# Side-chain swaps in a nanobody against a Mesorhizobium phage tail protein

Target, a phage tail protein from Mesorhizobium (possibly a single domain): MQTFTVELMRDGKAVERAEVQAENAVVAGETWGPVTIPYGEEPDIGEWIRVTHPDGSTTNWFEPAA

Starting nanobody, numbered sequentially along its chain: DVQLVESGGGLVNPGGSLRLSCAASGRTFSDLAFGWFRQAPGKEREFVVAITRGGVTIDAVSLEGRFTISRDNAKNTVYLQINSLRPEDTAVYYCASRGHGRLRSVSEPADYDYWGQGTLVTVSS

Structure prediction before any mutation:
């Protein structure tokens, strides 16, 4: 278990944030519900999930699943 | 059939701290998620923080982590700790609850089923 910072992103800005204990970034990324693992660059419009690892600099991003 | 009663508001100095309480009754407390919202004069109701049924806390990023929610299931009470108070924190603070839902965000007032009457926090200048 590690502590991740997870953020709900909306149109390029973090709007909701939580600190979560999880086994990995994907599990942490599911704080608001299921996600999919995308390809490509982090978006700058729409809604997505950003996960920051315990080191404070490593990040992942995920798309909310329907 | 959930009743929420806020307390603990009052006049405080800038830089100070305050703890608000929200007593819940009517339904099984452990089945509910809770949020704190606030409304300043002339402004729309603003999300502050929320806590899930499982105890995960979710903050409004714009408020810079100065607001901490907690819950005590044994006392059917939700708390809001407000630190580093500023004059712009002056508002009526509302406790709200929601059941299990499919909505992703916790910051929408329309998604909360029950609301308290609010408690006024005034930060002097």
């Amino acid at each position: 278990m590690q502590t991740f910072t997870v953020e709900l992103m909306r149109d390029g800005k973090a709007v909701e944030r939580a600190e979560v204990q999880a086994e990995n970034a994907v599990v942490a990324g599911e704080t608001w519900g299921p996600v999919t693992i995308p390809y490509g660059e982090e978006p700058d419009i729409g809604e997505w999930i950003r996960v920051t690892h315990p080191d404070g600099s490593t990040t992942n991003w995920f798309e909310p699943a329907a | 059939d959930v009743q929420l009663v806020e307390s603990g508001g009052g006049l405080v100095n800038p830089g100070g701290s305050l703890r608000l309480s929200c007593a819940a009754s009517g339904r099984t407390f452990s089945d509910l998620a809770f949020g704190w919202f606030r409304q300043a004069p002339g402004k729309e109701r603003e999300f502050v923080v929320a806590i899930t049924r499982g105890g995960v806390t979710i903050d409004a990023v714009s408020l810079e982590g100065r607001f901490t929610i907690s819950r005590d299931n044994a006392k059917n009470t939700v708390y809001l700790q407000i630190n580093s108070l500023r004059p712009e924190d002056t508002a009526v603070y509302y406790c709200a609850s929601r059941g299990h839902g499919r909505l992703r965000s916790v910051s929408e007032p329309a998604d909360y089923d029950y609301w308290g009457q609010g408690t006024l926090v005034t930060v002097s200048s």

All structures and effects described here came from computational prediction and may not reflect real binding.

## V106A

Once V106A was made, the predicted interaction with the target was strengthened. This CDR3 position hydrogen-bonded to target E16 through its backbone both before and after the swap. Binder R104 gained a salt bridge with target E47, perhaps because the smaller side chain let the loop settle differently. This design became the reference, the best so far and the basis for further swaps.

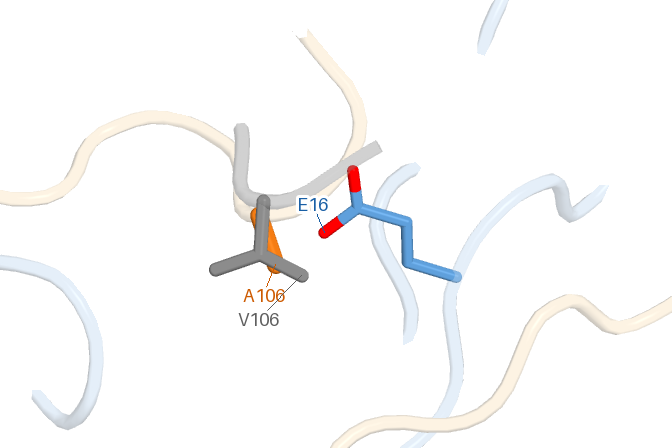
V106A beside target E16, with the old side chain gray, the new one orange and target residues blue. Throughout, dashed lines are the polar contacts of just the one model drawn; only those that persist from model to model count as bonds in the text.

## R102A

With R102A, predicted affinity showed no real departure from the reference, which was retained. The CDR3 arginine had rested against target P34, whereas alanine only grazed target W32 and G33. Binder R104 also lost its salt bridge with target E47, suggesting that neither interaction was essential.

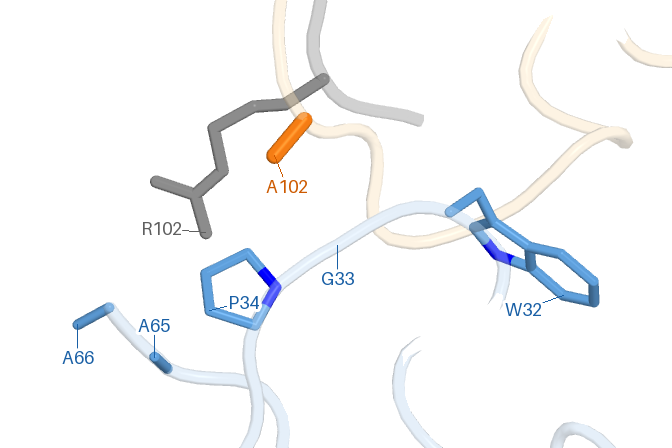
R102A with target W32, G33, P34, A65 and A66.

## R102V/L103V

The computed change in binding for R102V/L103V was negligible. Both CDR3 valines merely brushed target W32 and G33. The packing on target P34, the backbone hydrogen bond from binder L103 to target W32 and the salt bridge to target E47 all disappeared, so this stretch apparently contributed little as it stood. Neither swap was kept.

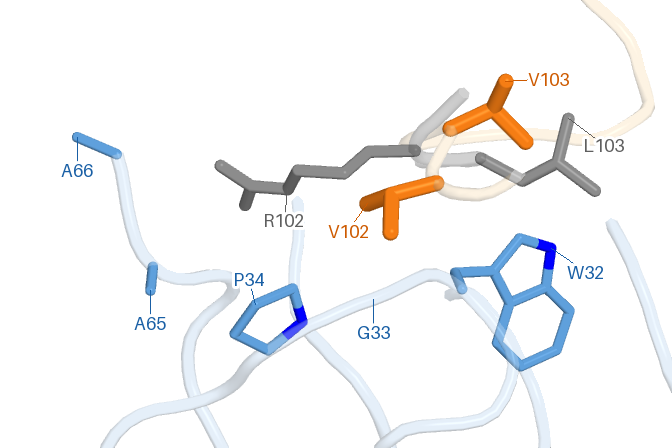
R102V/L103V with target W32, G33, P34, A65 and A66.

## L103P/A106L

Following L103P/A106L, the binder was predicted to bind far less tightly, and the pair was discarded. The original residues had made backbone hydrogen bonds to target W32 and E16, respectively, but the new design could not be placed reliably. Proline may have distorted CDR3, or leucine may have crowded position 106.

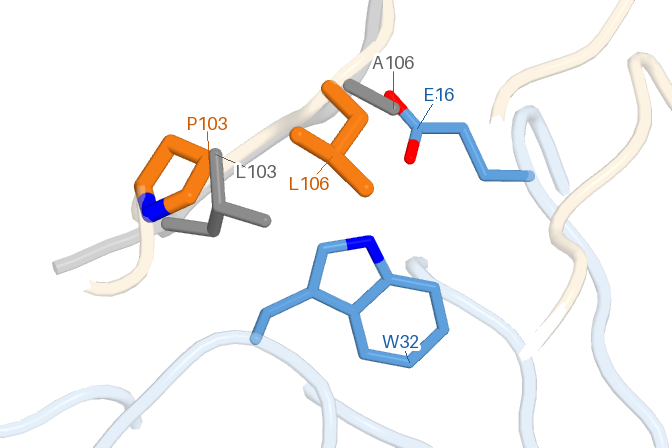
L103P/A106L near target E16 and W32.

## I58R/R104Y/S107G

When I58R/R104Y/S107G was introduced, modelled binding weakened greatly. In the reference, I58 in CDR2 lay against target E16 and W32, while in CDR3, R104 paired with target E47 and S107 hydrogen-bonded to E16. The swaps removed a hydrophobic side chain, a charge partner and a hydroxyl at once. No dependable complex emerged to distinguish their effects, and none was kept.

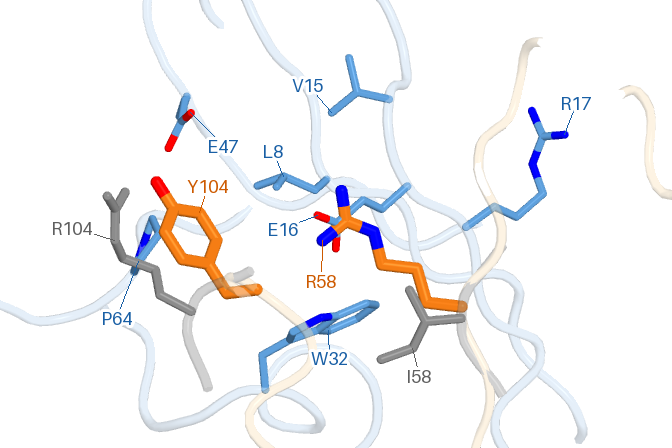
I58R and R104Y laid onto the earlier design's pose, with target L8, V15, E16, R17, W32, E47 and P64.

## T57N/I58P

Once T57N/I58P was made, the predicted interaction was severely undermined and the binding position became uncertain. Binder T57 had only skimmed target R17, A18 and E19, making the loss of I58's packing the likelier cause. Proline could also have bent the CDR2 backbone beside binder D59, which bonded to the backbone of target R17. The reference stood.

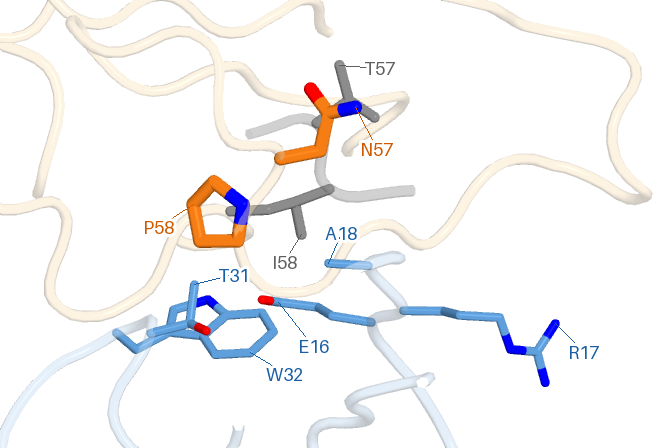
T57N/I58P laid onto the earlier design's pose, with target E16, R17, A18, T31 and W32.

## I58Y/D59Y

Predicted affinity for I58Y/D59Y fell far below the reference, and the design was set aside. Bulky aromatic rings replaced the binder residues that packed on target E16 and W32 and paired with the backbone of target R17. Crowding was plausible, but no trustworthy pose was available to show it.

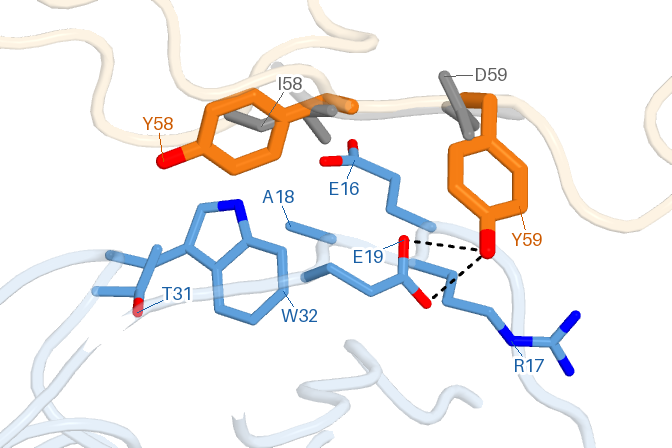
I58Y/D59Y with target E16, R17, A18, E19, T31 and W32.

## I58Y

The computed change for I58Y alone was a large decrease in binding, again with no reliable pose. This swap was therefore sufficient to disrupt the modelled complex without D59Y, and it was dropped. The space beside target E16 and W32 seemed to suit a compact, branched hydrocarbon better than a long ring bearing a hydroxyl.

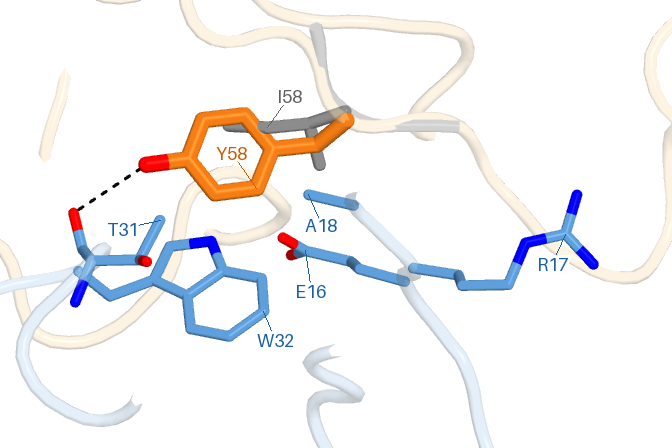
I58Y with target E16, R17, A18, T31 and W32.

## I58P/R102Y/A106T

Following I58P/R102Y/A106T, the binder was expected to hold the target much less tightly, and it found no convincing placement. The replaced residues had contacted target E16, W32 and P34. Since position 102 had tolerated smaller residues and every design altering I58 had fared poorly, proline was the main suspect, although tyrosine or threonine could have contributed. The reference was unchanged.

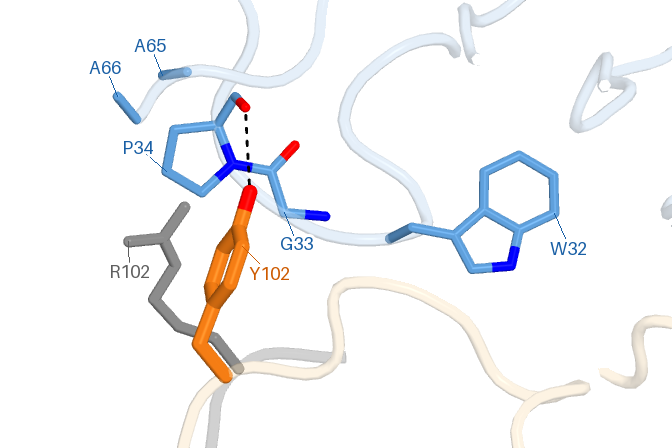
R102Y with target W32, G33, P34, A65 and A66.

## D59I/L103F

When D59I/L103F was introduced, predicted binding improved greatly. Binder I59 preserved the backbone hydrogen bond with target R17 and added packing against that residue. Binder F103 exchanged leucine's backbone bond to target W32 for broad contact with target L8, W32, G33, V35, I49 and P64. Burying an aromatic ring against this largely nonpolar patch offered a plausible explanation, although the swaps arrived together. Both entered the new reference.

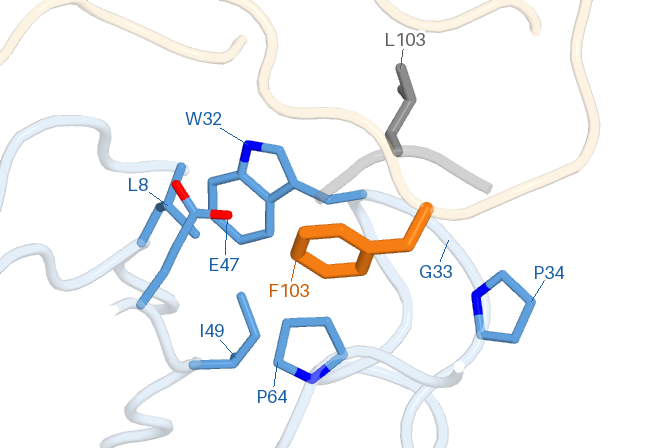
L103F, with the old binder laid onto the new pose, among target L8, W32, G33, P34, E47, I49 and P64.

## V56T/I59V/S107I

Once V56T/I59V/S107I was made, the modelled interaction was heavily undermined, leaving no credible pose. Binder V56 in CDR2 had been peripheral, lightly touching target A18, E19, V20 and T31. More plausibly, valine shortened the side chain packed on target R17, or isoleucine removed the serine hydroxyl bonded to target E16. All three swaps were discarded.

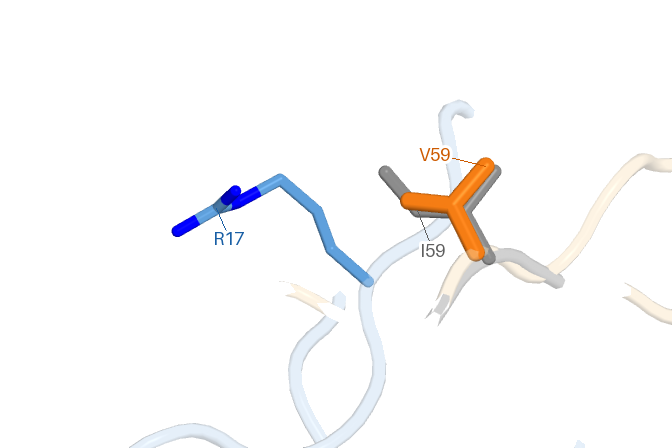
I59V beside target R17.

## I58D/G101L/S105V

Predicted affinity for I58D/G101L/S105V declined steeply, and the reference was kept. In CDR3, G101 had made only glancing contact with target P34, as had S105 with target L8, R10, E16 and W32. Binder I58, by contrast, had packed on target E16, T31 and W32. Aspartate there might have been repelled by E16, but the pose was too uncertain to confirm this.

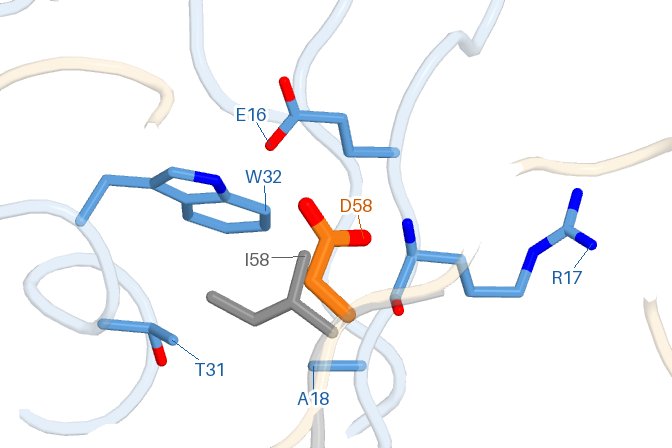
I58D laid onto the earlier design's pose, with target E16, R17, A18, T31 and W32.

## F103L

The computed change for F103L was a large decrease in binding. Leucine still packed on target W32 but no longer reached the surrounding nonpolar residues. Because binder I59 remained in place, this reversal showed that the reference depended on phenylalanine, presumably for its larger, flatter surface. F103 was retained.

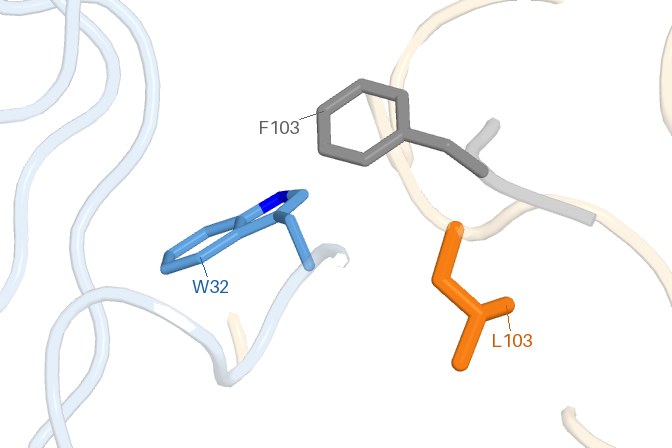
F103L beside target W32, with the old binder laid onto the new pose.

## S105T

Following S105T, the binder was predicted to bind far less tightly. Serine had only brushed target L8, R10, E16 and W32, whereas threonine formed a hydrogen bond to E16. The contacts thus did not explain the loss, and the swap was not adopted at this stage.

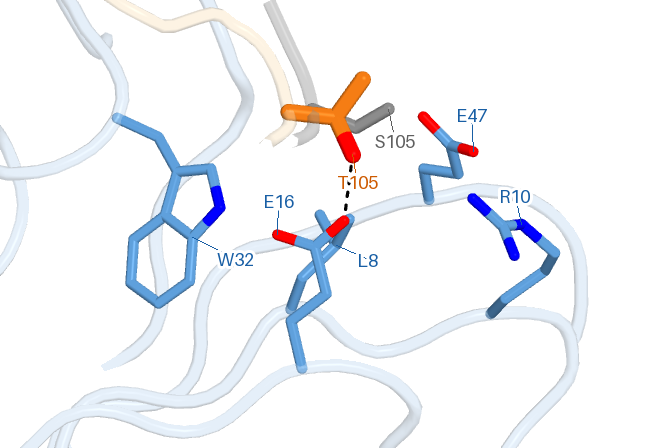
S105T with target L8, R10, E16, W32 and E47.

## T52E/F103L/A106V

When T52E/F103L/A106V was introduced, modelled binding weakened greatly. In CDR2, position 52 lost its faint contact with target T31. Binder L103 hardly touched target W32 and G33, while V106 kept the backbone bond to target E16. Binder R102 gained packing on target G33 and a hydrogen bond to the backbone of target E30, and binder S105 bonded to E16. These gains apparently could not offset swaps that undid F103 and A106, and the reference stood.

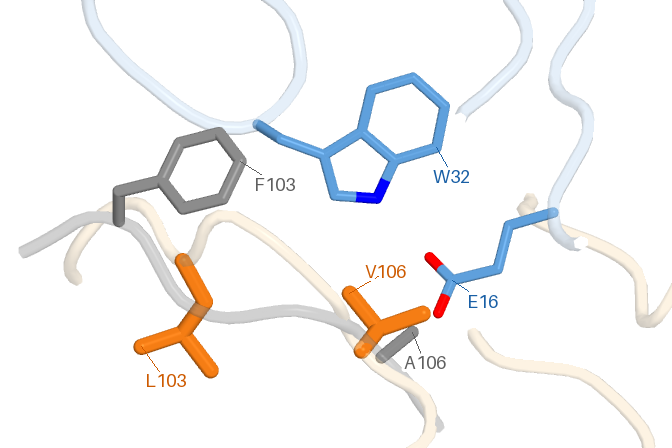
F103L and A106V near target E16 and W32, with the old binder laid onto the new pose.

## A33I/S105T/E108R

Once A33I/S105T/E108R was made, the predicted interaction was strengthened, and this design became the reference. Neither position 33 in CDR1 nor position 108 in CDR3 touched the target consistently, before or after. Binder T105 bonded to target E16, and binder R104 gained hydrogen bonds to the backbone of target W32, P34 and A65. Since S105T alone had been strongly unfavorable, one or both of its companions probably acted indirectly, perhaps by repositioning CDR3.

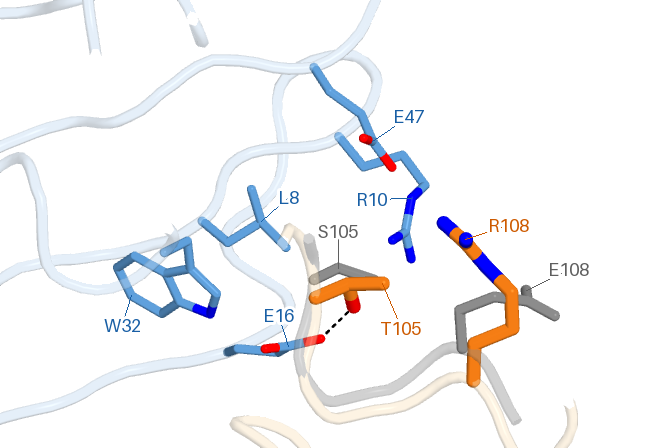
S105T and E108R with target L8, R10, E16, W32 and E47.

## The resulting design and the target's preferences

The best design overall carried A33I/D59I/L103F/S105T/V106A/E108R. It had a confidently modelled interface and was predicted to bind far better than the starting nanobody.

Final sequence: DVQLVESGGGLVNPGGSLRLSCAASGRTFSDLIFGWFRQAPGKEREFVVAITRGGVTIIAVSLEGRFTISRDNAKNTVYLQINSLRPEDTAVYYCASRGHGRFRTASRPADYDYWGQGTLVTVSS

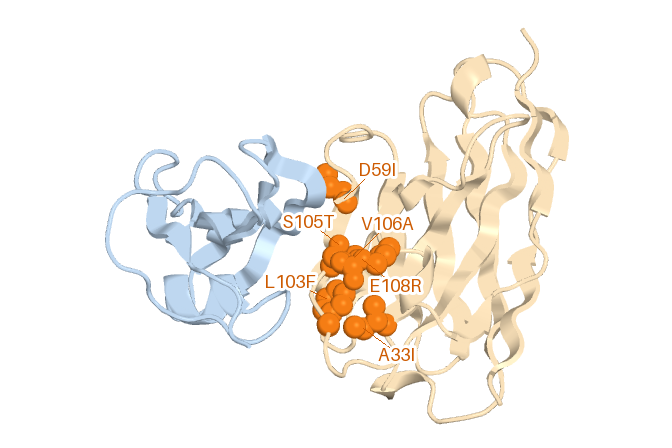
The whole final complex, with the target pale blue, the binder pale orange and side chains that differ from the start as orange spheres.

The predictions favored a binder that engaged both the target strand from A14 to R17 and the loop around W32. Along the strand, binder I59 and framework V61, which was never varied, combined backbone hydrogen bonds with hydrophobic packing. Binder I58 bridged target E16, T31 and W32, and every design replacing it lost a reliable pose. Target E16 was met by the backbone of binder positions 106 and 107 and by hydroxyls at 105 and 107. Alanine was preferred to valine at 106, while threonine at 105 was acceptable only alongside A33I/E108R.

At the loop, the predictions favored phenylalanine over leucine at binder position 103, although in the final model its packing centered on target W32 alone. Arginine at 104 supplied hydrogen bonds to the target backbone, whereas arginine at 102 had been dispensable when tested. The predictions argued against tyrosine at 58 and, less directly, against proline or charge there, proline at 103 and loss of the hydroxyl at 107. They also showed that an added hydrogen bond did not by itself ensure better modelled binding.